# Changing a minibinder against Hcp, design by design

The target is the type VI secretion system tube protein Hcp from Limnoglobus roseus.

Target sequence: MAVDAYIWFNAAQGAATLSPKGETTDQVFSGLNAFDLKDFSFSVENKSTVGSATGGAGGGRIEFKEFEIKKPTDAASPMFFRNCAAGMHYDVVSIAIRKSGGAAGAKTALSGKPYLVFHFGMVFTTKIGWSGPGDEGPSESITFSYGELKIMYYPQKADGTMDTQAKIAEWSQLKNLNKFSATPTGFAK

Starting minibinder: SARYTLTLKNGDTGREVRIPIEDFFEYLDLFLQNGHRDVLPDSFSADDRALVQEHFRLFAKFLKNS

All structures and binding outcomes here come from computation, and none has been measured.

## 1. L6M

Does L6M impair predicted binding? The binder's Leu6 sits in its first strand, against target Phe42.

Result: No, it improves it, and this design becomes the incumbent. Met6 keeps the Phe42 contact, while binder Ile21 gains target Leu116 and binder Glu22 hydrogen-bonds to target Tyr115. Flexible methionine may let the surrounding interface settle more comfortably.

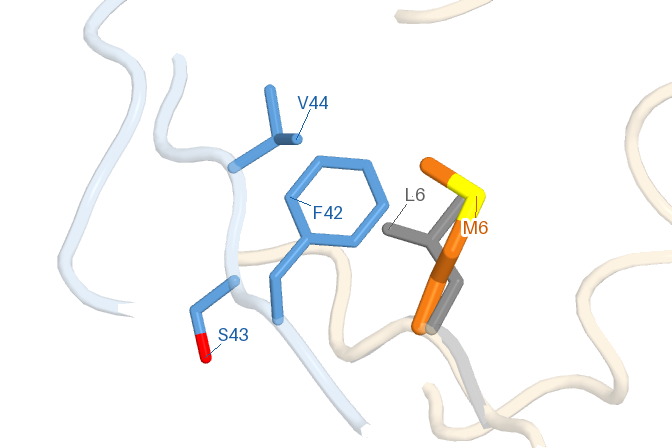
L6M beside target Phe42, Ser43 and Val44, with the old side chain gray, the new one orange and the target's residues blue. In every panel, a dashed line is a polar contact in that particular model; the text goes by what most predictions agree on, which may be fewer bonds.

## 2. T7I

Is the T7I variant predicted to bind worse than the incumbent? Binder Thr7 touches target Ser43 and forms backbone hydrogen bonds with Phe42 and Val44.

Result: No, it is equivalent, and the incumbent stays. Ile7 makes the same contacts, probably because both residues suit a strand and the pairing runs through the backbone.

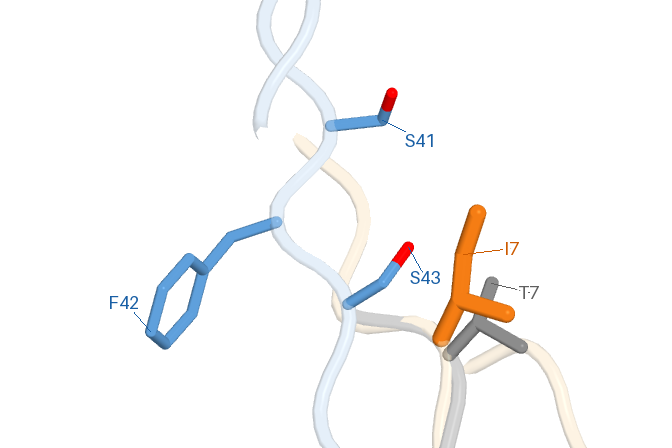
T7I with target Ser41, Phe42 and Ser43.

## 3. L8F+I21V+E54I+F59V

How would binding shift with L8F+I21V+E54I+F59V? Binder Leu8 and Glu54 only graze the target. In the helices, Ile21 meets target Phe40, Phe42, Leu116 and Phe118, and Phe59 meets target Val44, Ile62, Phe64 and Ile151.

Result: It would likely weaken sharply, and no reliable bound structure emerges. Shrinking two central hydrophobic side chains may leave gaps, though no single change can be blamed.

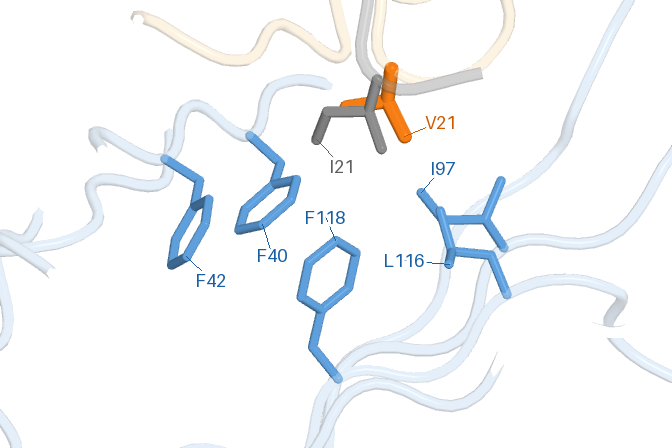
I21V with target Phe40, Phe42, Ile97, Leu116 and Phe118.

## 4. D29L+F59K+L63W

Does D29L+F59K+L63W do anything to predicted binding? Binder Asp29 rests against target Tyr153 and Pro155, Phe59 fills its hydrophobic patch, and Leu63 lies along target Lys167, Ile168 and Ala169.

Result: Yes, it weakens it greatly, leaving the binder's placement uncertain. Burying a lysine charge at position 59 is a plausible cause, as is crowding by tryptophan.

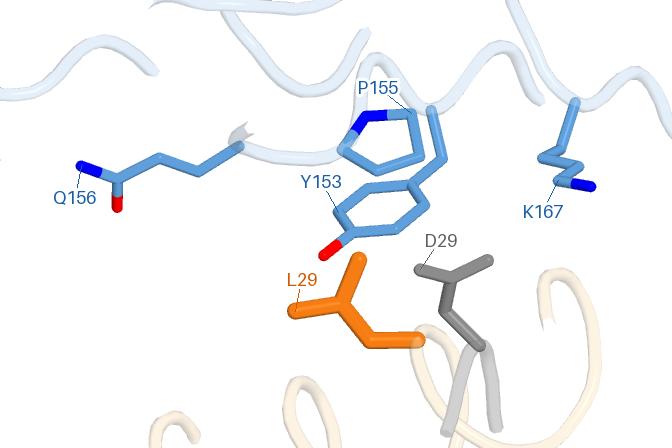
D29L, laid onto the earlier design's pose, with target Tyr153, Pro155, Gln156 and Lys167.

## 5. K9R

Does K9R leave predicted affinity intact? Binder Lys9 pairs through its backbone with target Val44 and Asn46, and its side chain lies beside Glu45.

Result: Yes, affinity is intact, and the incumbent stays. Arg9 adds a salt bridge to target Glu45. Such pairs often gain little when they compete with water, which may apply here.

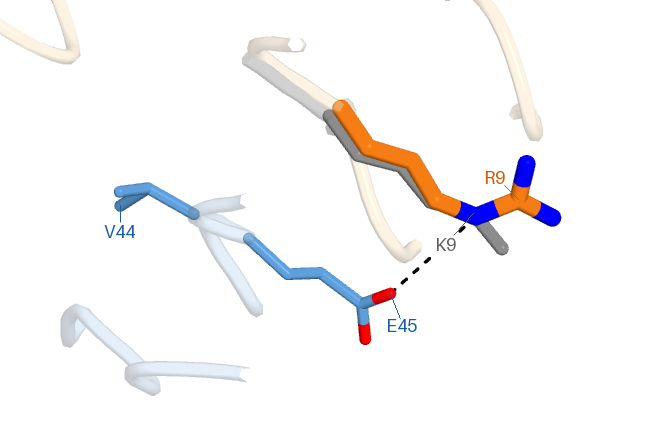
K9R with target Val44 and Glu45.

## 6. G11D+F25M+D29V+F59M

Does G11D+F25M+D29V+F59M impair predicted binding? Binder Gly11 makes a backbone hydrogen bond to target Asn46, and Phe25 covers target Leu116, Ile151 and Tyr153. Asp29 and Phe59 sit as before.

Result: Yes, severely, with no dependable model of the complex. Losing two aromatic rings could undo the hydrophobic fit, and replacing glycine could strain the loop. Every design that replaces Phe59 has lost its pose, though always with other changes present.

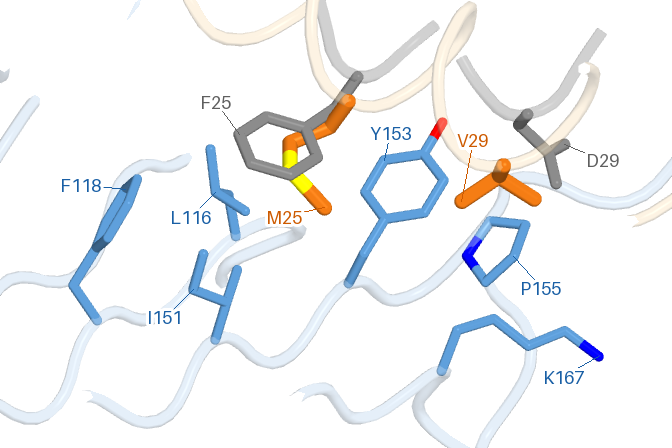
F25M and D29V with target Leu116, Phe118, Ile151, Tyr153, Pro155 and Lys167.

## 7. N65D

Is the N65D variant predicted to bind worse than the incumbent? In the binder's tail, Asn65 touches target Gln165 and hydrogen-bonds to Lys167.

Result: No, it is about equal, and the change is not kept. Asp65 turns the hydrogen bond into a salt bridge, apparently an even trade.

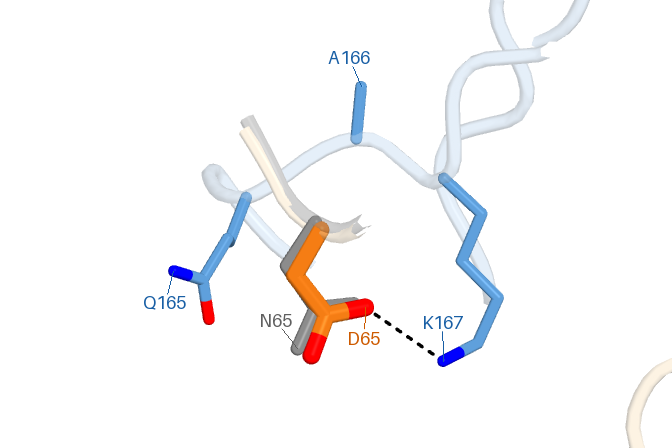
N65D with target Gln165, Ala166 and Lys167.

## 8. R3V+E54Q+L58Q

How would binding shift with R3V+E54Q+L58Q? Binder Arg3 hydrogen-bonds to the backbone of target Lys38 and Phe40. Glu54 skims target Asn46, and Leu58 contacts target Asn46, Gly60 and Ile62.

Result: It would likely weaken. Val3 extends the backbone pairing, Gln54 reaches target Asn46, and Gln58 bonds to the backbone of target Gly59, but binder Ile21 loses target Leu116. A polar glutamine beside target Ile62 may cost more than the new bonds return.

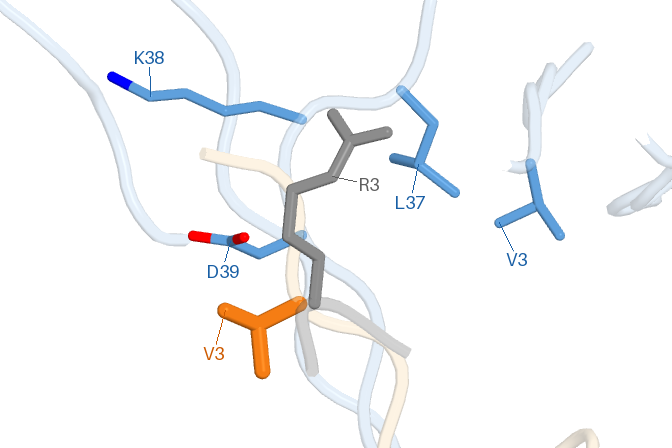
R3V with target Val3, Leu37, Lys38 and Asp39.

## 9. R3Y+T7I+K9R+F62L

Does R3Y+T7I+K9R+F62L do anything to predicted binding? Binder Arg3, Thr7 and Lys9 run along the target's strand, while binder Phe62 contacts target Ile62, Ala169, Trp171 and Asn178.

Result: Yes, it strengthens it, and all four changes enter the incumbent. Tyr3 lies against target Asp39, Ile7 keeps the pairing, Arg9 bridges to target Glu45, and Leu62 meets target Ile62, Phe64 and Trp171. T7I and K9R were neutral alone, which points toward the other two changes or a combined effect.

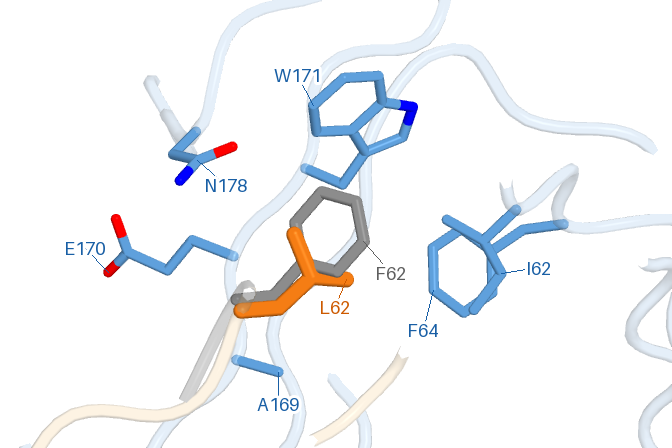
F62L with target Ile62, Phe64, Ala169, Glu170, Trp171 and Asn178.

## 10. E54M

Does E54M leave predicted affinity intact? Binder Glu54 is at the fringe of the interface, just brushing target Asn46 and Gly60.

Result: Yes, it is unchanged, and the incumbent stays. Met54 settles against target Asn46, but binder Leu58 and Leu62 each give up some contact. This edge seems to offer a hydrophobic side chain little to bury.

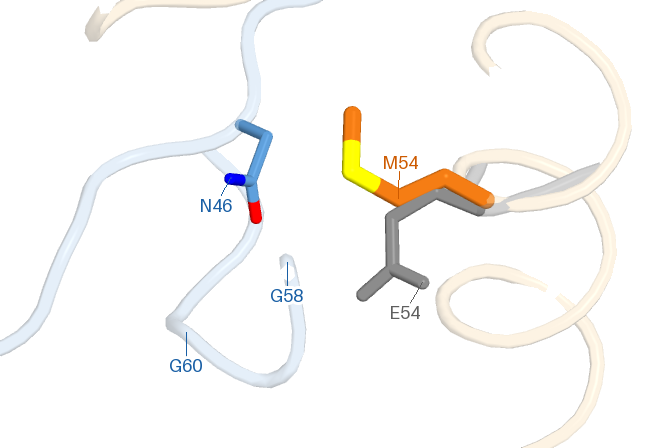
E54M with target Asn46, Gly58 and Gly60.

## 11. E26D+H55Q+L58M+S66Y

Does E26D+H55Q+L58M+S66Y impair predicted binding? Binder Glu26 grazes target Tyr153, His55 touches target Val44 and Asn46, and Leu58 spans target Asn46 and Gly60 to Ile62. The terminal Ser66 hydrogen-bonds to target Ala166 and touches Ile168.

Result: Yes, by a large margin. Asp26 gains a hydrogen bond to target Tyr153, but Gln55 is left with glancing contacts, Met58 loses target Asn46 and Arg61, and Tyr66 loses the bonds to Ala166. Loosening both the second helix and the tail probably explains the drop.

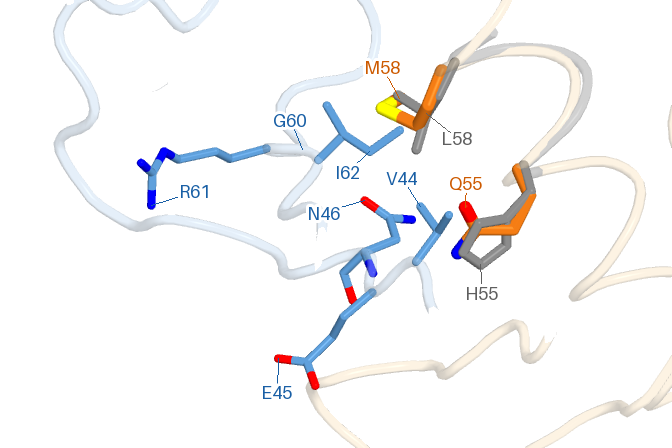
L58M and H55Q with target Val44, Glu45, Asn46, Gly60, Arg61 and Ile62.

## 12. Y4Q+R9V+K64F

Is the Y4Q+R9V+K64F variant predicted to bind worse than the incumbent? Binder Tyr4 nestles among target Val3, Ala5, Asp39 and Phe40 and hydrogen-bonds to the Leu37 backbone. Binder Arg9 and Lys64 form salt bridges with target Glu45 and Glu170, respectively.

Result: Yes, it is worse. Gln4 touches only target Phe40 and Ile97, while Val9 and Phe64 keep their backbone bonds but lose the salt bridges. Either the missing tyrosine or the missing charges could be responsible.

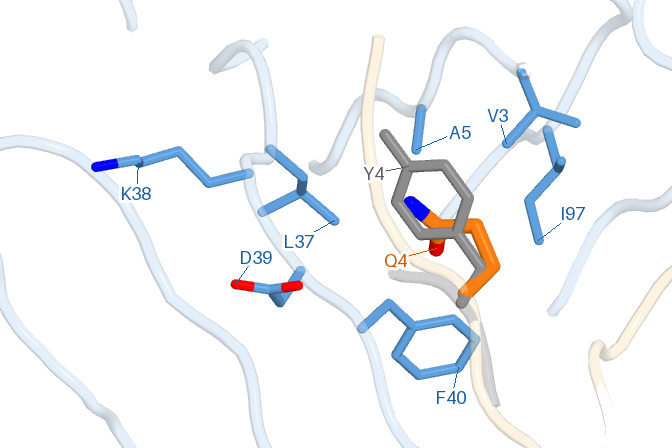
Y4Q with target Val3, Ala5, Leu37, Lys38, Asp39, Phe40 and Ile97.

## 13. D29Y

How would binding shift with D29Y? Binder Asp29, in the first helix, contacts target Tyr153 and Pro155.

Result: It would probably not shift, so the incumbent stays. Tyr29 keeps both contacts and adds target Lys167, while binder Tyr4 and Ile21 lose some of theirs. The position evidently needs no negative charge, so losing that charge is an unlikely explanation for designs 4 and 6.

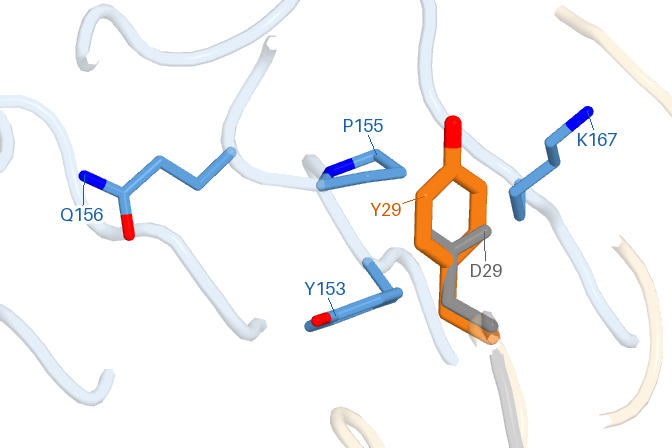
D29Y with target Tyr153, Pro155, Gln156 and Lys167.

## 14. I19M+H55F+K64H

Does I19M+H55F+K64H do anything to predicted binding? Binder Ile19 has no lasting target contact, and His55 touches target Val44 and Asn46. Lys64 pairs with target Ile168 and bridges to Glu170.

Result: Yes, it strengthens it, giving a new incumbent. Phe55 spreads across target Val44, Glu45, Asn46 and Ile62, although binder Phe59 loses Val44 and Ile151. His64 hydrogen-bonds to target Glu170, and Met19 stays off the interface. The broader hydrophobic cover from Phe55 is an appealing explanation, but it is not tested alone.

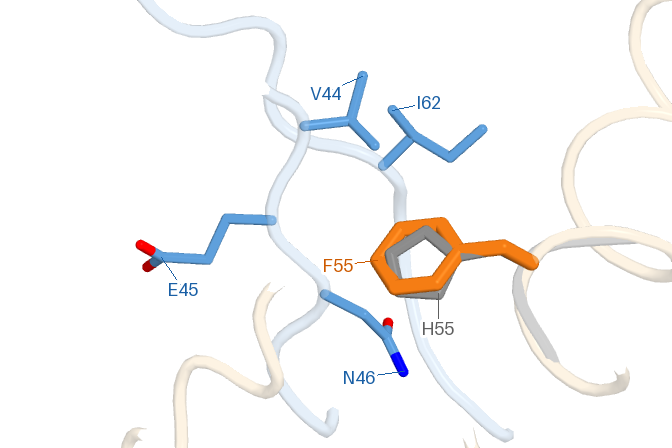
H55F with target Val44, Glu45, Asn46 and Ile62.

## 15. E26D

Does E26D leave predicted affinity intact? Binder Glu26 makes only faint contact with target Met1 and Tyr153.

Result: Yes, and the change is not kept. Asp26 hydrogen-bonds to target Tyr153 without evident benefit. This suggests that the loss in design 11 came from the other changes there.

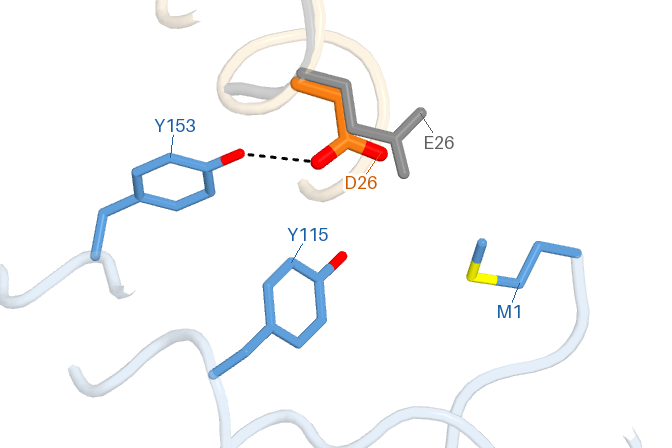
E26D with target Met1, Tyr115 and Tyr153.

## 16. Y3L+D12E+I21F+F55I

Does Y3L+D12E+I21F+F55I impair predicted binding? Binder Tyr3 touches target Asp39, and Asp12 hydrogen-bonds to target Ser48. Ile21 meets target Phe40, Ile97 and Phe118, while Phe55 covers target Val44 to Asn46 and Ile62.

Result: No, binding is left intact, and the incumbent stays. Leu3 does what tyrosine did, and Phe21 reaches further, adding target Ser41, Phe42 and Leu116. Glu12 loses the Ser48 bonds, and Ile55 keeps only target Val44. The gains and losses may cancel.

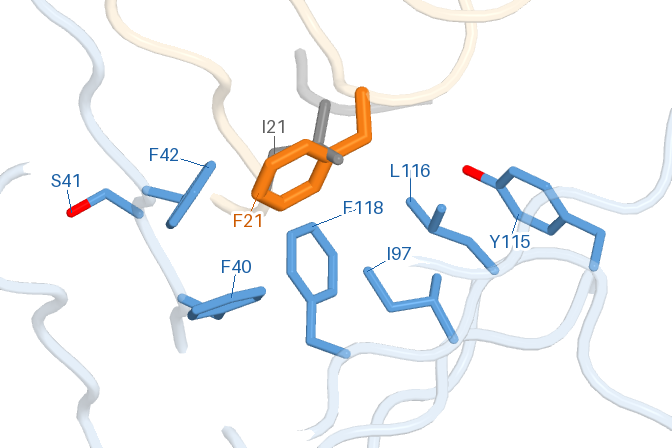
I21F with target Phe40, Ser41, Phe42, Ile97, Tyr115, Leu116 and Phe118.

## 17. Y3Q+L8Y+N10E+L32I

Is the Y3Q+L8Y+N10E+L32I variant predicted to bind worse than the incumbent? Binder Tyr3 lies against target Asp39, while Leu8, Asn10 and Leu32 just brush target Val44, Asn46 and Lys167, respectively.

Result: Yes, it is worse. Gln3 trades side-chain contact with target Asp39 for more backbone bonding, Tyr8 and Glu10 remain marginal, and Ile32 drifts out of contact. Binder Asp12 also loses its bond to the target Ser48 backbone. These small shifts do not clearly explain the decline.

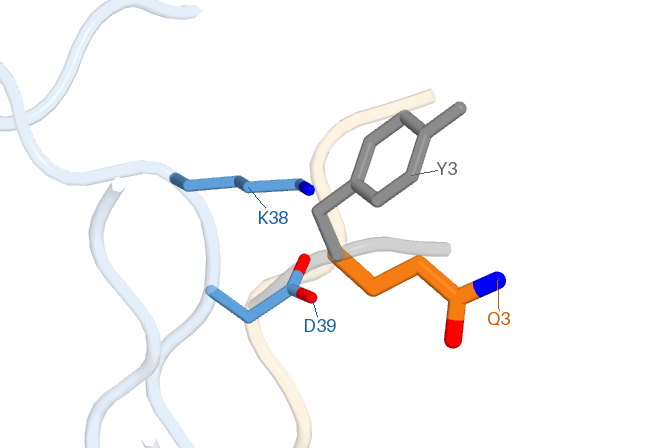
Y3Q with target Lys38 and Asp39.

## What this target wants

The best design overall is design 14, which carries R3Y+L6M+T7I+K9R+I19M+H55F+F62L+K64H. It is predicted to bind far better than the starting minibinder, with a confidently modelled interface.

Final sequence: SAYYTMILRNGDTGREVRMPIEDFFEYLDLFLQNGHRDVLPDSFSADDRALVQEFFRLFAKLLHNS

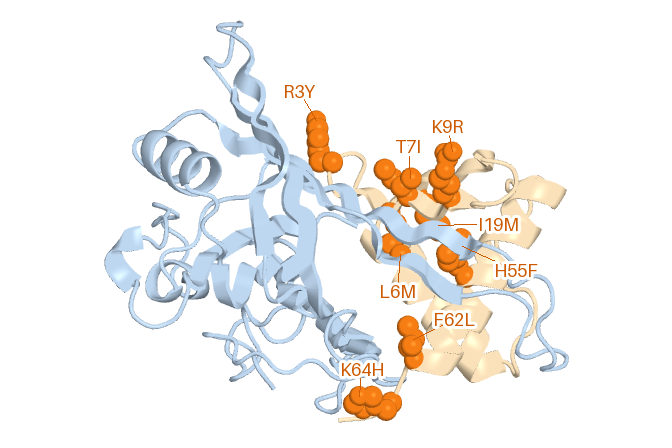
The final complex, with the target pale blue, the binder pale orange and side chains that differ from the start shown as orange spheres.

The predictions favor a binder that pairs with the target's backbone in two places. Binder residues 3 to 11 follow target Phe40 to Asn46, and the tail at 64 to 66 follows target Ala166 to Ile168. Position 7 accepts threonine or isoleucine, and position 9 lysine or arginine beside target Glu45. The tail does well with histidine at 64, near target Glu170, and a small serine at 66.

Between these pairings, the predictions favor hydrophobic side chains. Binder Tyr4 sits by target Val3 and Ala5, and Met6, the only change to help on its own, covers target Phe42 and Val44. Binder Ile21 and Phe25 cover the patch around target Phe40, Leu116, Phe118 and Tyr153. Binder Phe55, Leu58, Phe59 and Leu62 cover the one around target Val44, Ile62 and Phe64.

The changes to avoid are replacing binder Phe59, shrinking 21 or 25, putting glutamine at 4, 55 or 58, and adding bulk at 66, although each appears only in combination with others. Extra hydrogen bonds, salt bridges or contacts at binder positions 9, 26, 29, 54 and 65 bring no predicted gain on their own.